The surface this nanobody covered on its target, a peroxiredoxin from Pseudomonadota, was almost entirely helical, with nonpolar side chains lying among lysines, arginines and polar amides. All structures and outcomes here were computed, so they describe predicted binding and nothing was measured.

Target sequence: MNDGGADTAPNPMQLMLSALGACTAITLHMYAGRKQWPLSHVDVDLQLNPEGKPADANQITRSITLHGELDDEQRQRLLQIANACPVHKLLEGKVSIPTALTEAAQA

Starting nanobody: QVQLQESGGGLVQAGGSLRLSCKASGIRDSIWEMTWYRQAPGKERELVALIMDNGGSNTVDSVKGRFTISRDNVQNTVYLEMNNLKPEDTAVYYCNALASETGREYWGQGTQVTVSS

Predicted starting complex, target first:
């Protein structure tokens, strides 16, 4: 049984997916803007392990809808650019998280 | 004058490795995107890999896992590490640079890569 209000805020995994979605959309808009390509809006749908967690790795599916009068070459280039976004590359890589405690300053 | 100079091509046996370099000189503008293309005889020039000024990069599916693009901001040089080469990778490889402010594209003269079976 859930406490009221718990489902109104994103959980930490949804926040991580939102970061990837934002990086994707920002990168696509910046690229298209610099190319002066008519990209009006980007929808990014992200799901973590929609078929259940695979045995060897997690899976994030990313579905991108590009809105605007873009030709096929522009759309294919924007797909390559989505795969180049920095958060995408971070999530694909090996990440180490060295962790330590610090002491609070005495006021 | 702006110049892009590719190097590192050559003849290599299948399964081998090469490292291509592309050094940019004479560009006053910052370079937003550097790209490797290749063109086999009788075929259209095709994208191979790209890298942006923020470090974001990608390689096309046909070479994913075998080719890696990287950039040295100190030397204004982009690299293409090519591993597990196949005869189908035989082509002239071209470096392309896209300037941030002007939007101008610059092309190198190309370097031949030949992969023998």
């Amino acid at each position: 049984m859930n406490d009221g209000g718990a489902d109104t805020a994103p959980n930490p995994m949804q926040l991580m997916l939102s970061a990837l979605g934002a990086c994707t959309a920002i990168t696509l808009h910046m690229y298209a803007g610099r190319k002066q390509w008519p990209l009006s809006h980007v929808d990014v749908d992200l799901q973590l392990n929609p078929e259940g967690k695979p045995a060897d790795a997690n899976q994030i599916t990313r579905s991108i809808t590009l809105h605007g009068e873009l030709d096929d070459e522009q759309r294919q280039r924007l797909l390559q650019i989505a795969n180049a976004c920095p958060v995408h590359k971070l999530l694909e890589g090996k990440v180490s998280i060295p962790t330590a405690l610090t002491e609070a300053a005495q006021a | 004058q702006v110049q892009l100079q590719e190097s590192g091509g050559g003849l290599v046996q299948a399964g081998g490795s090469l490292r291509l370099s592309c050094k940019a000189s004479g560009i006053r503008d910052s370079i937003w995107e550097m790209t490797w293309y290749r063109q086999a005889p009788g075929k259209e020039r095709e994208l191979v890999a790209l890298i942006m000024d923020n470090g974001g990069s990608n390689t096309v599916d046909s070479v994913k896992g075998r080719f890696t693009i990287s950039r040295d901001n100190v030397q204004n040089t982009v690299y293409l590490e090519m591993n597990n080469l196949k005869p189908e990778d035989t082509a002239v490889y071209y470096c392309n640079a896209l300037a941030s402010e002007t939007g101008r594209e610059y092309w190198g003269q190309g370097t031949q890569v030949t992969v023998s079976s």

Numbering runs sequentially along each chain and follows no antibody scheme. Each trial changed the incumbent, the best design up to that point.

Trial 1, G56M in CDR2, gave a better predicted binder and became the incumbent. Glycine had only grazed the target's Ala84, whereas methionine lay against Thr27, Ala84 and Pro86, probably filling a largely nonpolar patch. The binder's Glu33 also gained a salt bridge to target Lys35.

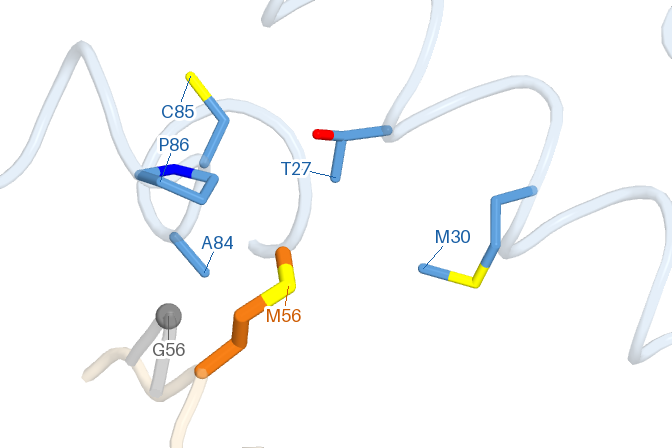
G56M near target Thr27, Ala84 and Pro86, with the old side chain gray, the new one orange and the target's residues blue. These views use one predicted model apiece and draw its polar contacts as dashes; only those that persist from model to model count as bonds in the text.

In trial 2, T35S in CDR1 came out behind in the prediction. Threonine had brushed the target's Arg77, and serine made no lasting contact. So marginal a contact hardly explained the loss.

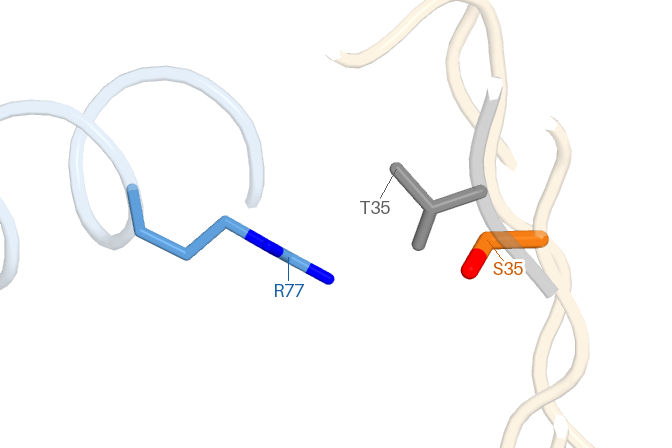
T35S beside target Arg77.

Trial 3 tried M52H in CDR2, a poorer predicted binder. Methionine had rested against the target's Tyr31, while the histidine variant could not be placed reliably. A rigid, polar ring may have fitted worse than a flexible, nonpolar chain.

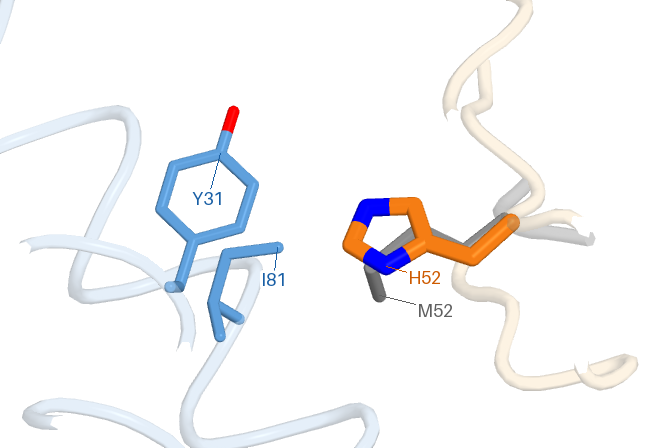
M52H with target Tyr31 and Ile81.

With M56Y, trial 4 fell far behind in the prediction. The model found no dependable binding position, so the patch around target Thr27, Ala84 and Pro86 perhaps had room for methionine but not a broad ring.

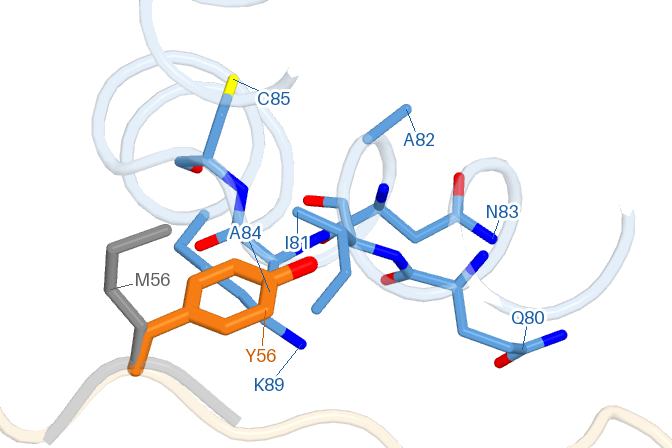
M56Y laid onto the earlier pose, near target Asn83, Ala84 and Cys85.

Trial 5 paired W32L/M52W, in CDR1 and CDR2, and was a poorer predicted binder. Trp32 had covered the target's Tyr31, Arg34 and Lys35, and Met52 had touched Tyr31. The variant's placement was uncertain, and neither change could be blamed alone.

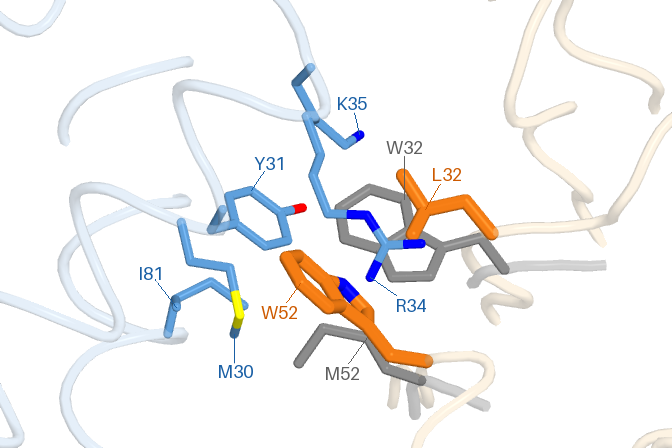
W32L/M52W among target Met30, Tyr31, Arg34, Lys35 and Ile81.

In trial 6, L50Y/L98Y, in CDR2 and CDR3, gave a much poorer predicted binder. Leu50 had sat against the target's Arg77 and Ile81, and Leu98 against Lys35. No trustworthy complex emerged, possibly because one or both rings crowded the interface.

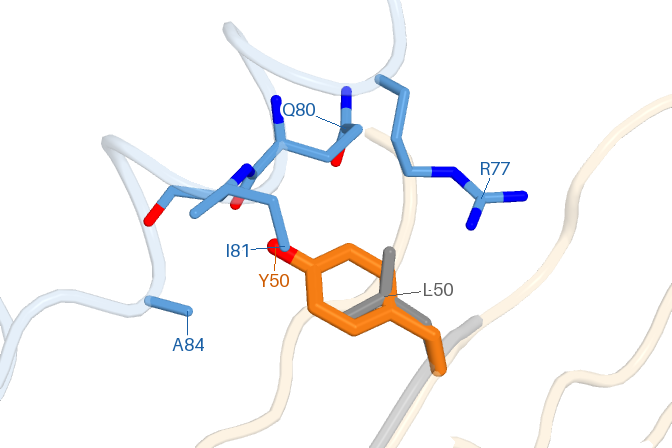
L50Y laid onto the earlier pose, near target Arg77, Gln80 and Ile81.

Trial 7, N58Y in CDR2, came out ahead in the prediction and was carried forward. Asparagine had hydrogen-bonded to the target's Gln80 and Lys89 and touched Asn83 and Ala84. Tyrosine instead lay across Gln80 and Asn83, suggesting that a flat ring over these amides was worth more than those bonds. The binder's Asp53 also regained a salt bridge to target Arg34, and its Ser57 gained a hydrogen bond to Lys89.

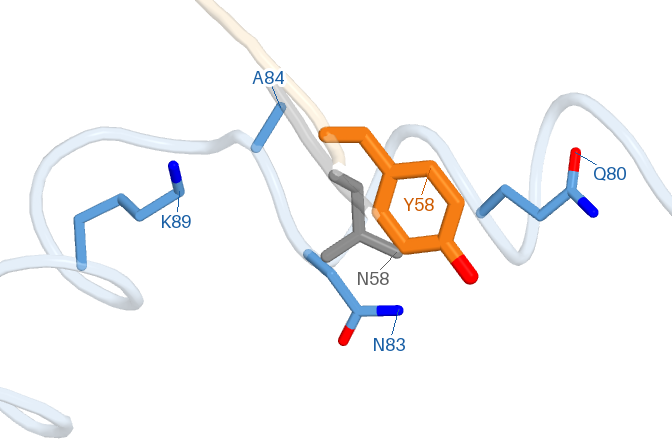
N58Y with target Gln80, Asn83, Ala84 and Lys89.

Trial 8 combined E33F/S57N, in CDR1 and CDR2, and landed far behind in the prediction. Glu33 had hydrogen-bonded to the target's Tyr31 and paired with Lys35, while Ser57 had bonded to Lys89. The variant had no reliable pose. Phenylalanine could supply neither of glutamate's polar bonds, though the pair left the cause open.

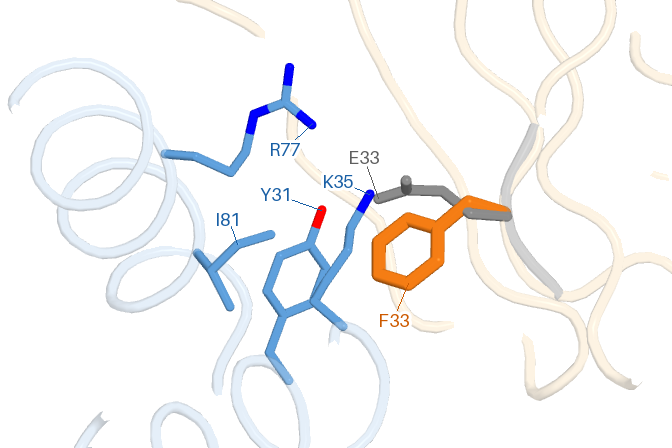
E33F laid onto the earlier pose, near target Tyr31, Lys35 and Arg77.

In trial 9, S57N/L98E made a much better predicted binder, and both changes entered the incumbent. Asn57 kept serine's hydrogen bonds to the target's Lys89. Glu98 still lay against Lys35, as leucine had, but added a salt bridge, and the binder's Met52 reached target Ile81. The new charge pair was a plausible explanation, although neither change was tested alone.

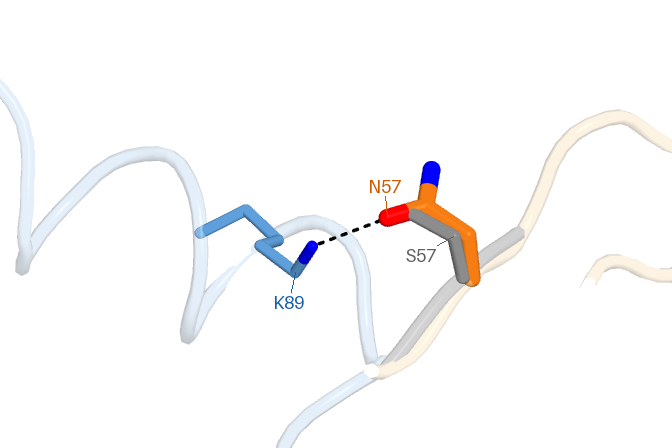
S57N beside target Lys89.

M52Y, in trial 10, was a far poorer predicted binder. Methionine by then nestled among the target's Met30, Tyr31 and Ile81, and with tyrosine the model could not settle on a placement. As with histidine, a ring seemed ill suited to that space.

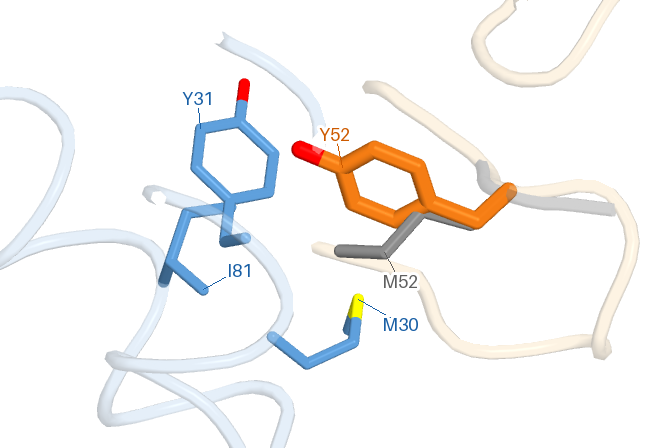
M52Y laid onto the earlier pose, among target Met30, Tyr31 and Ile81.

Trial 11, D29E/W32F in CDR1, came out about level in the prediction, so the incumbent stayed. Neither acid at position 29 held a contact. Phenylalanine covered the target's Tyr31, Arg34 and Lys35 as tryptophan had, and added Met30, while the binder's Ser100 bonded to Arg34. A smaller aromatic ring apparently sufficed.

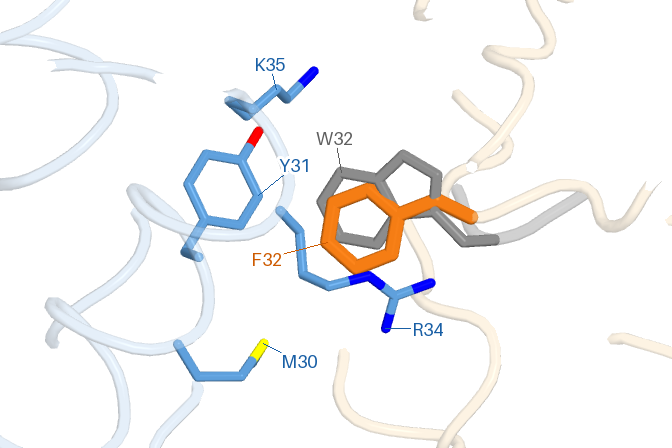
W32F against target Met30, Tyr31, Arg34 and Lys35.

For trial 12, Y58R produced a much poorer predicted binder. Arginine retained the contacts with target Gln80 and Asn83 and added a hydrogen bond to Gln80, though the binder's Met52 lost target Met30. These contacts did little to explain so large a drop; positive charge near the target's Lys89 may have been unwelcome.

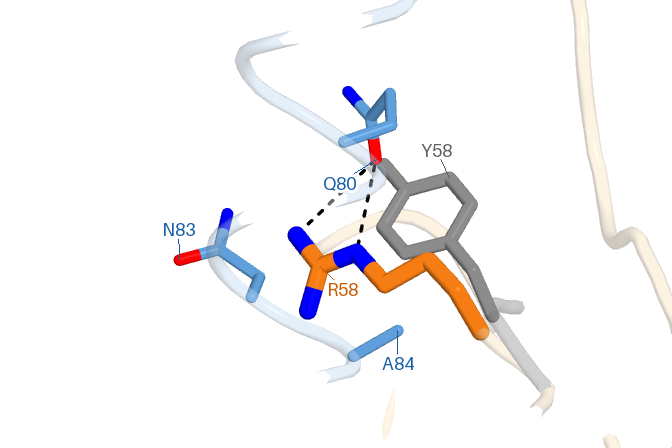
Y58R with target Gln80, Asn83 and Ala84.

Trial 13, Y58N, restored the starting residue and came out behind in the prediction. Asparagine bonded to the target's Gln80 and touched Asn83 and Ala84, but the binder's Met52 lost Met30 and Ile81, and its Asn57 lost a bond to Lys89. Tyrosine may therefore have helped seat the surrounding loop.

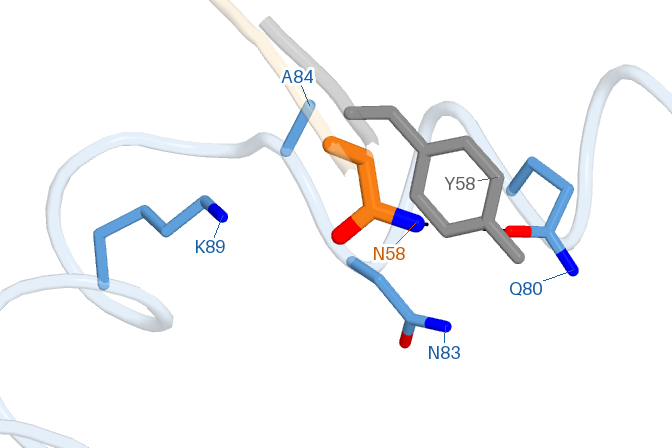
Y58N near target Gln80, Asn83, Ala84 and Lys89.

E33Y left trial 14 far behind in the prediction. Tyrosine touched the target's Tyr31 and Ile81 but lacked glutamate's hydrogen bond to Tyr31 and salt bridge to Lys35. The nanobody shifted, its Leu50 trading target Arg77 and Ile81 for Gln80, which suggested that glutamate had anchored its position.

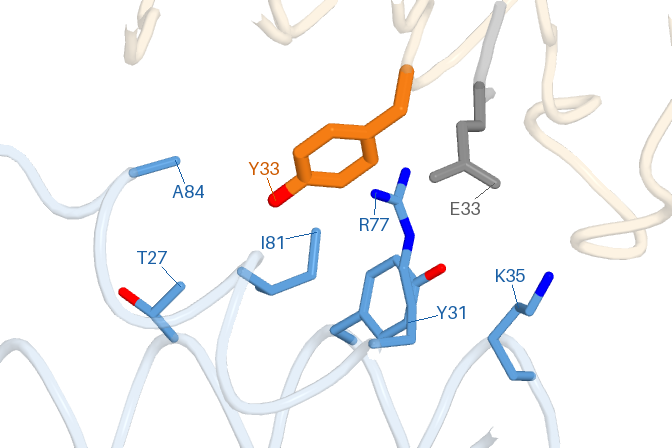
E33Y among target Tyr31, Lys35, Arg77 and Ile81.

In trial 15, E33D was a poorer predicted binder. Aspartate kept both polar bonds, but the binder's Trp32, Met52 and Glu98 lost packing against target Tyr31, Met30 and Lys35, respectively. The shorter acid perhaps reached its partners at the expense of its neighbors' fit.

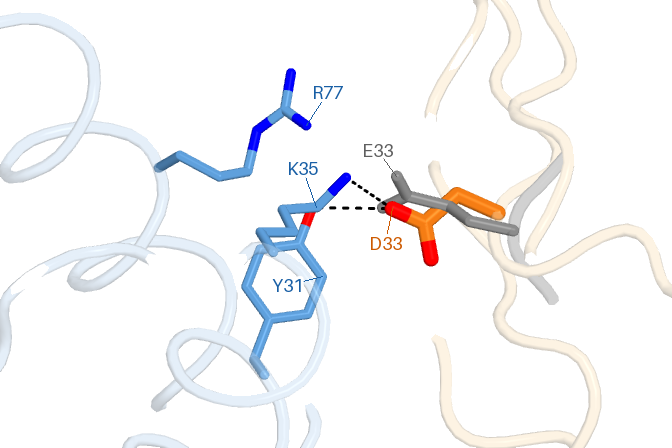
E33D with target Tyr31, Lys35 and Arg77.

Trial 16, D53G/E98V in CDR2 and CDR3, came out far behind in the prediction. Glycine gave up the salt bridge to the target's Arg34, and valine only skimmed Lys35, with no charge to pair. The binder's Met52 also lost target Met30 and Ile81. Removing two acids from a basic patch probably hurt, in unknown shares.

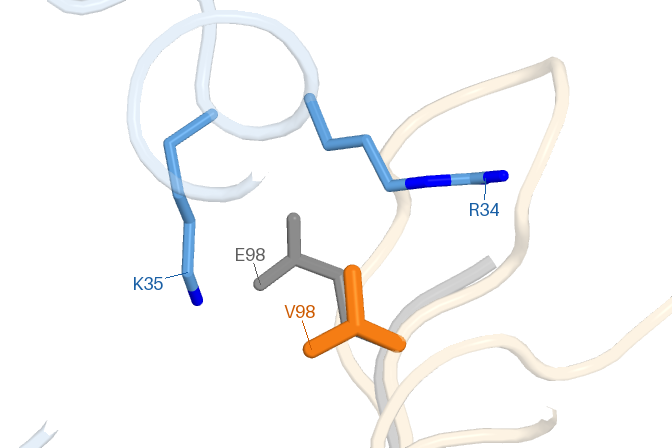
E98V near target Arg34 and Lys35.

The CDR2 pair L50Q/M52V made trial 17 a much poorer predicted binder. Glutamine replaced leucine's packing on the target's Arg77 and Ile81 with hydrogen bonds to Tyr31 and Arg77. Valine held none of methionine's contacts, and the binder's Tyr37 lost its bond to Arg77. The new polar bonds apparently could not repay these combined losses.

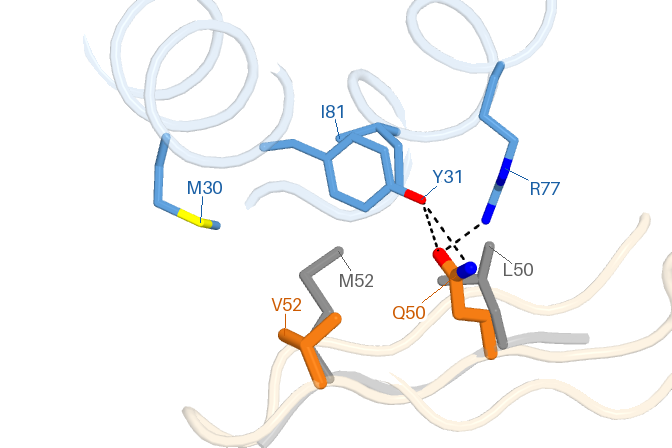
L50Q/M52V among target Met30, Tyr31, Arg77 and Ile81.

Trial 18, E33K, fell far behind in the prediction and yielded no credible pose. Where glutamate had bonded to the target's Tyr31 and Lys35, lysine presumably faced repulsion from Lys35 and nearby Arg77.

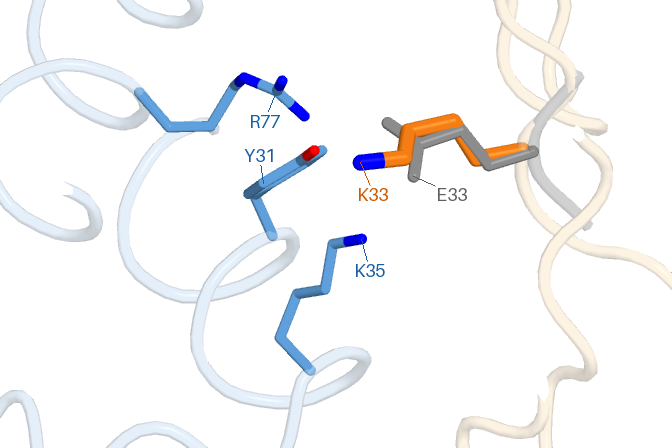
E33K laid onto the earlier pose, near target Tyr31, Lys35 and Arg77.

The best design overall was the incumbent from trial 9, carrying G56M/S57N/N58Y/L98E. It was a far better predicted binder than the start, with a confidently modelled interface.

Final nanobody: QVQLQESGGGLVQAGGSLRLSCKASGIRDSIWEMTWYRQAPGKERELVALIMDNGMNYTVDSVKGRFTISRDNVQNTVYLEMNNLKPEDTAVYYCNAEASETGREYWGQGTQVTVSS

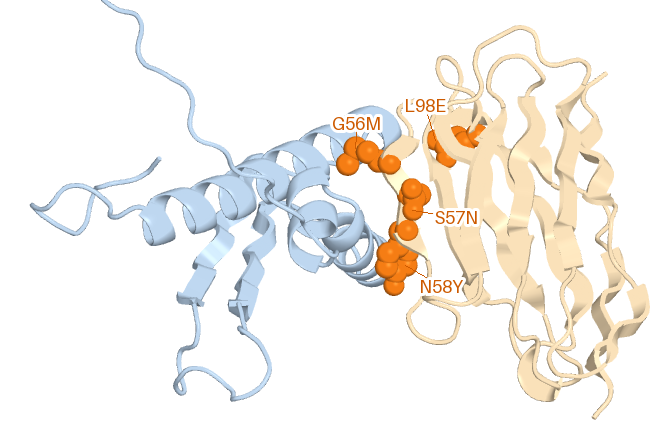
The whole final complex, with the target pale blue, the binder pale orange and side chains that differ from the start as orange spheres.

The predictions favored acids facing the target's basic patch: Glu33 bonding to Tyr31 and Lys35, backed by Asp53 at Arg34 and Glu98 at Lys35, though these last two were only changed in pairs. They favored flexible, nonpolar methionine at binder position 52, among target Met30, Tyr31 and Ile81, and at 56, against Thr27. Aromatic rings suited position 58, where tyrosine covered target Gln80 and Asn83, and position 32, where tryptophan or apparently phenylalanine covered Tyr31, Arg34 and Lys35. The favored design also kept Thr35, Leu50 against target Arg77 and Ile81, and polar links from Tyr37, Asn57 and Lys64 to the target's Arg77, Lys89 and Glu92, respectively.

The predictions argued against rings at binder positions 33, 52 and 56, positive charge at 33 or 58, a shorter acid at 33, and trading snug packing for extra hydrogen bonds.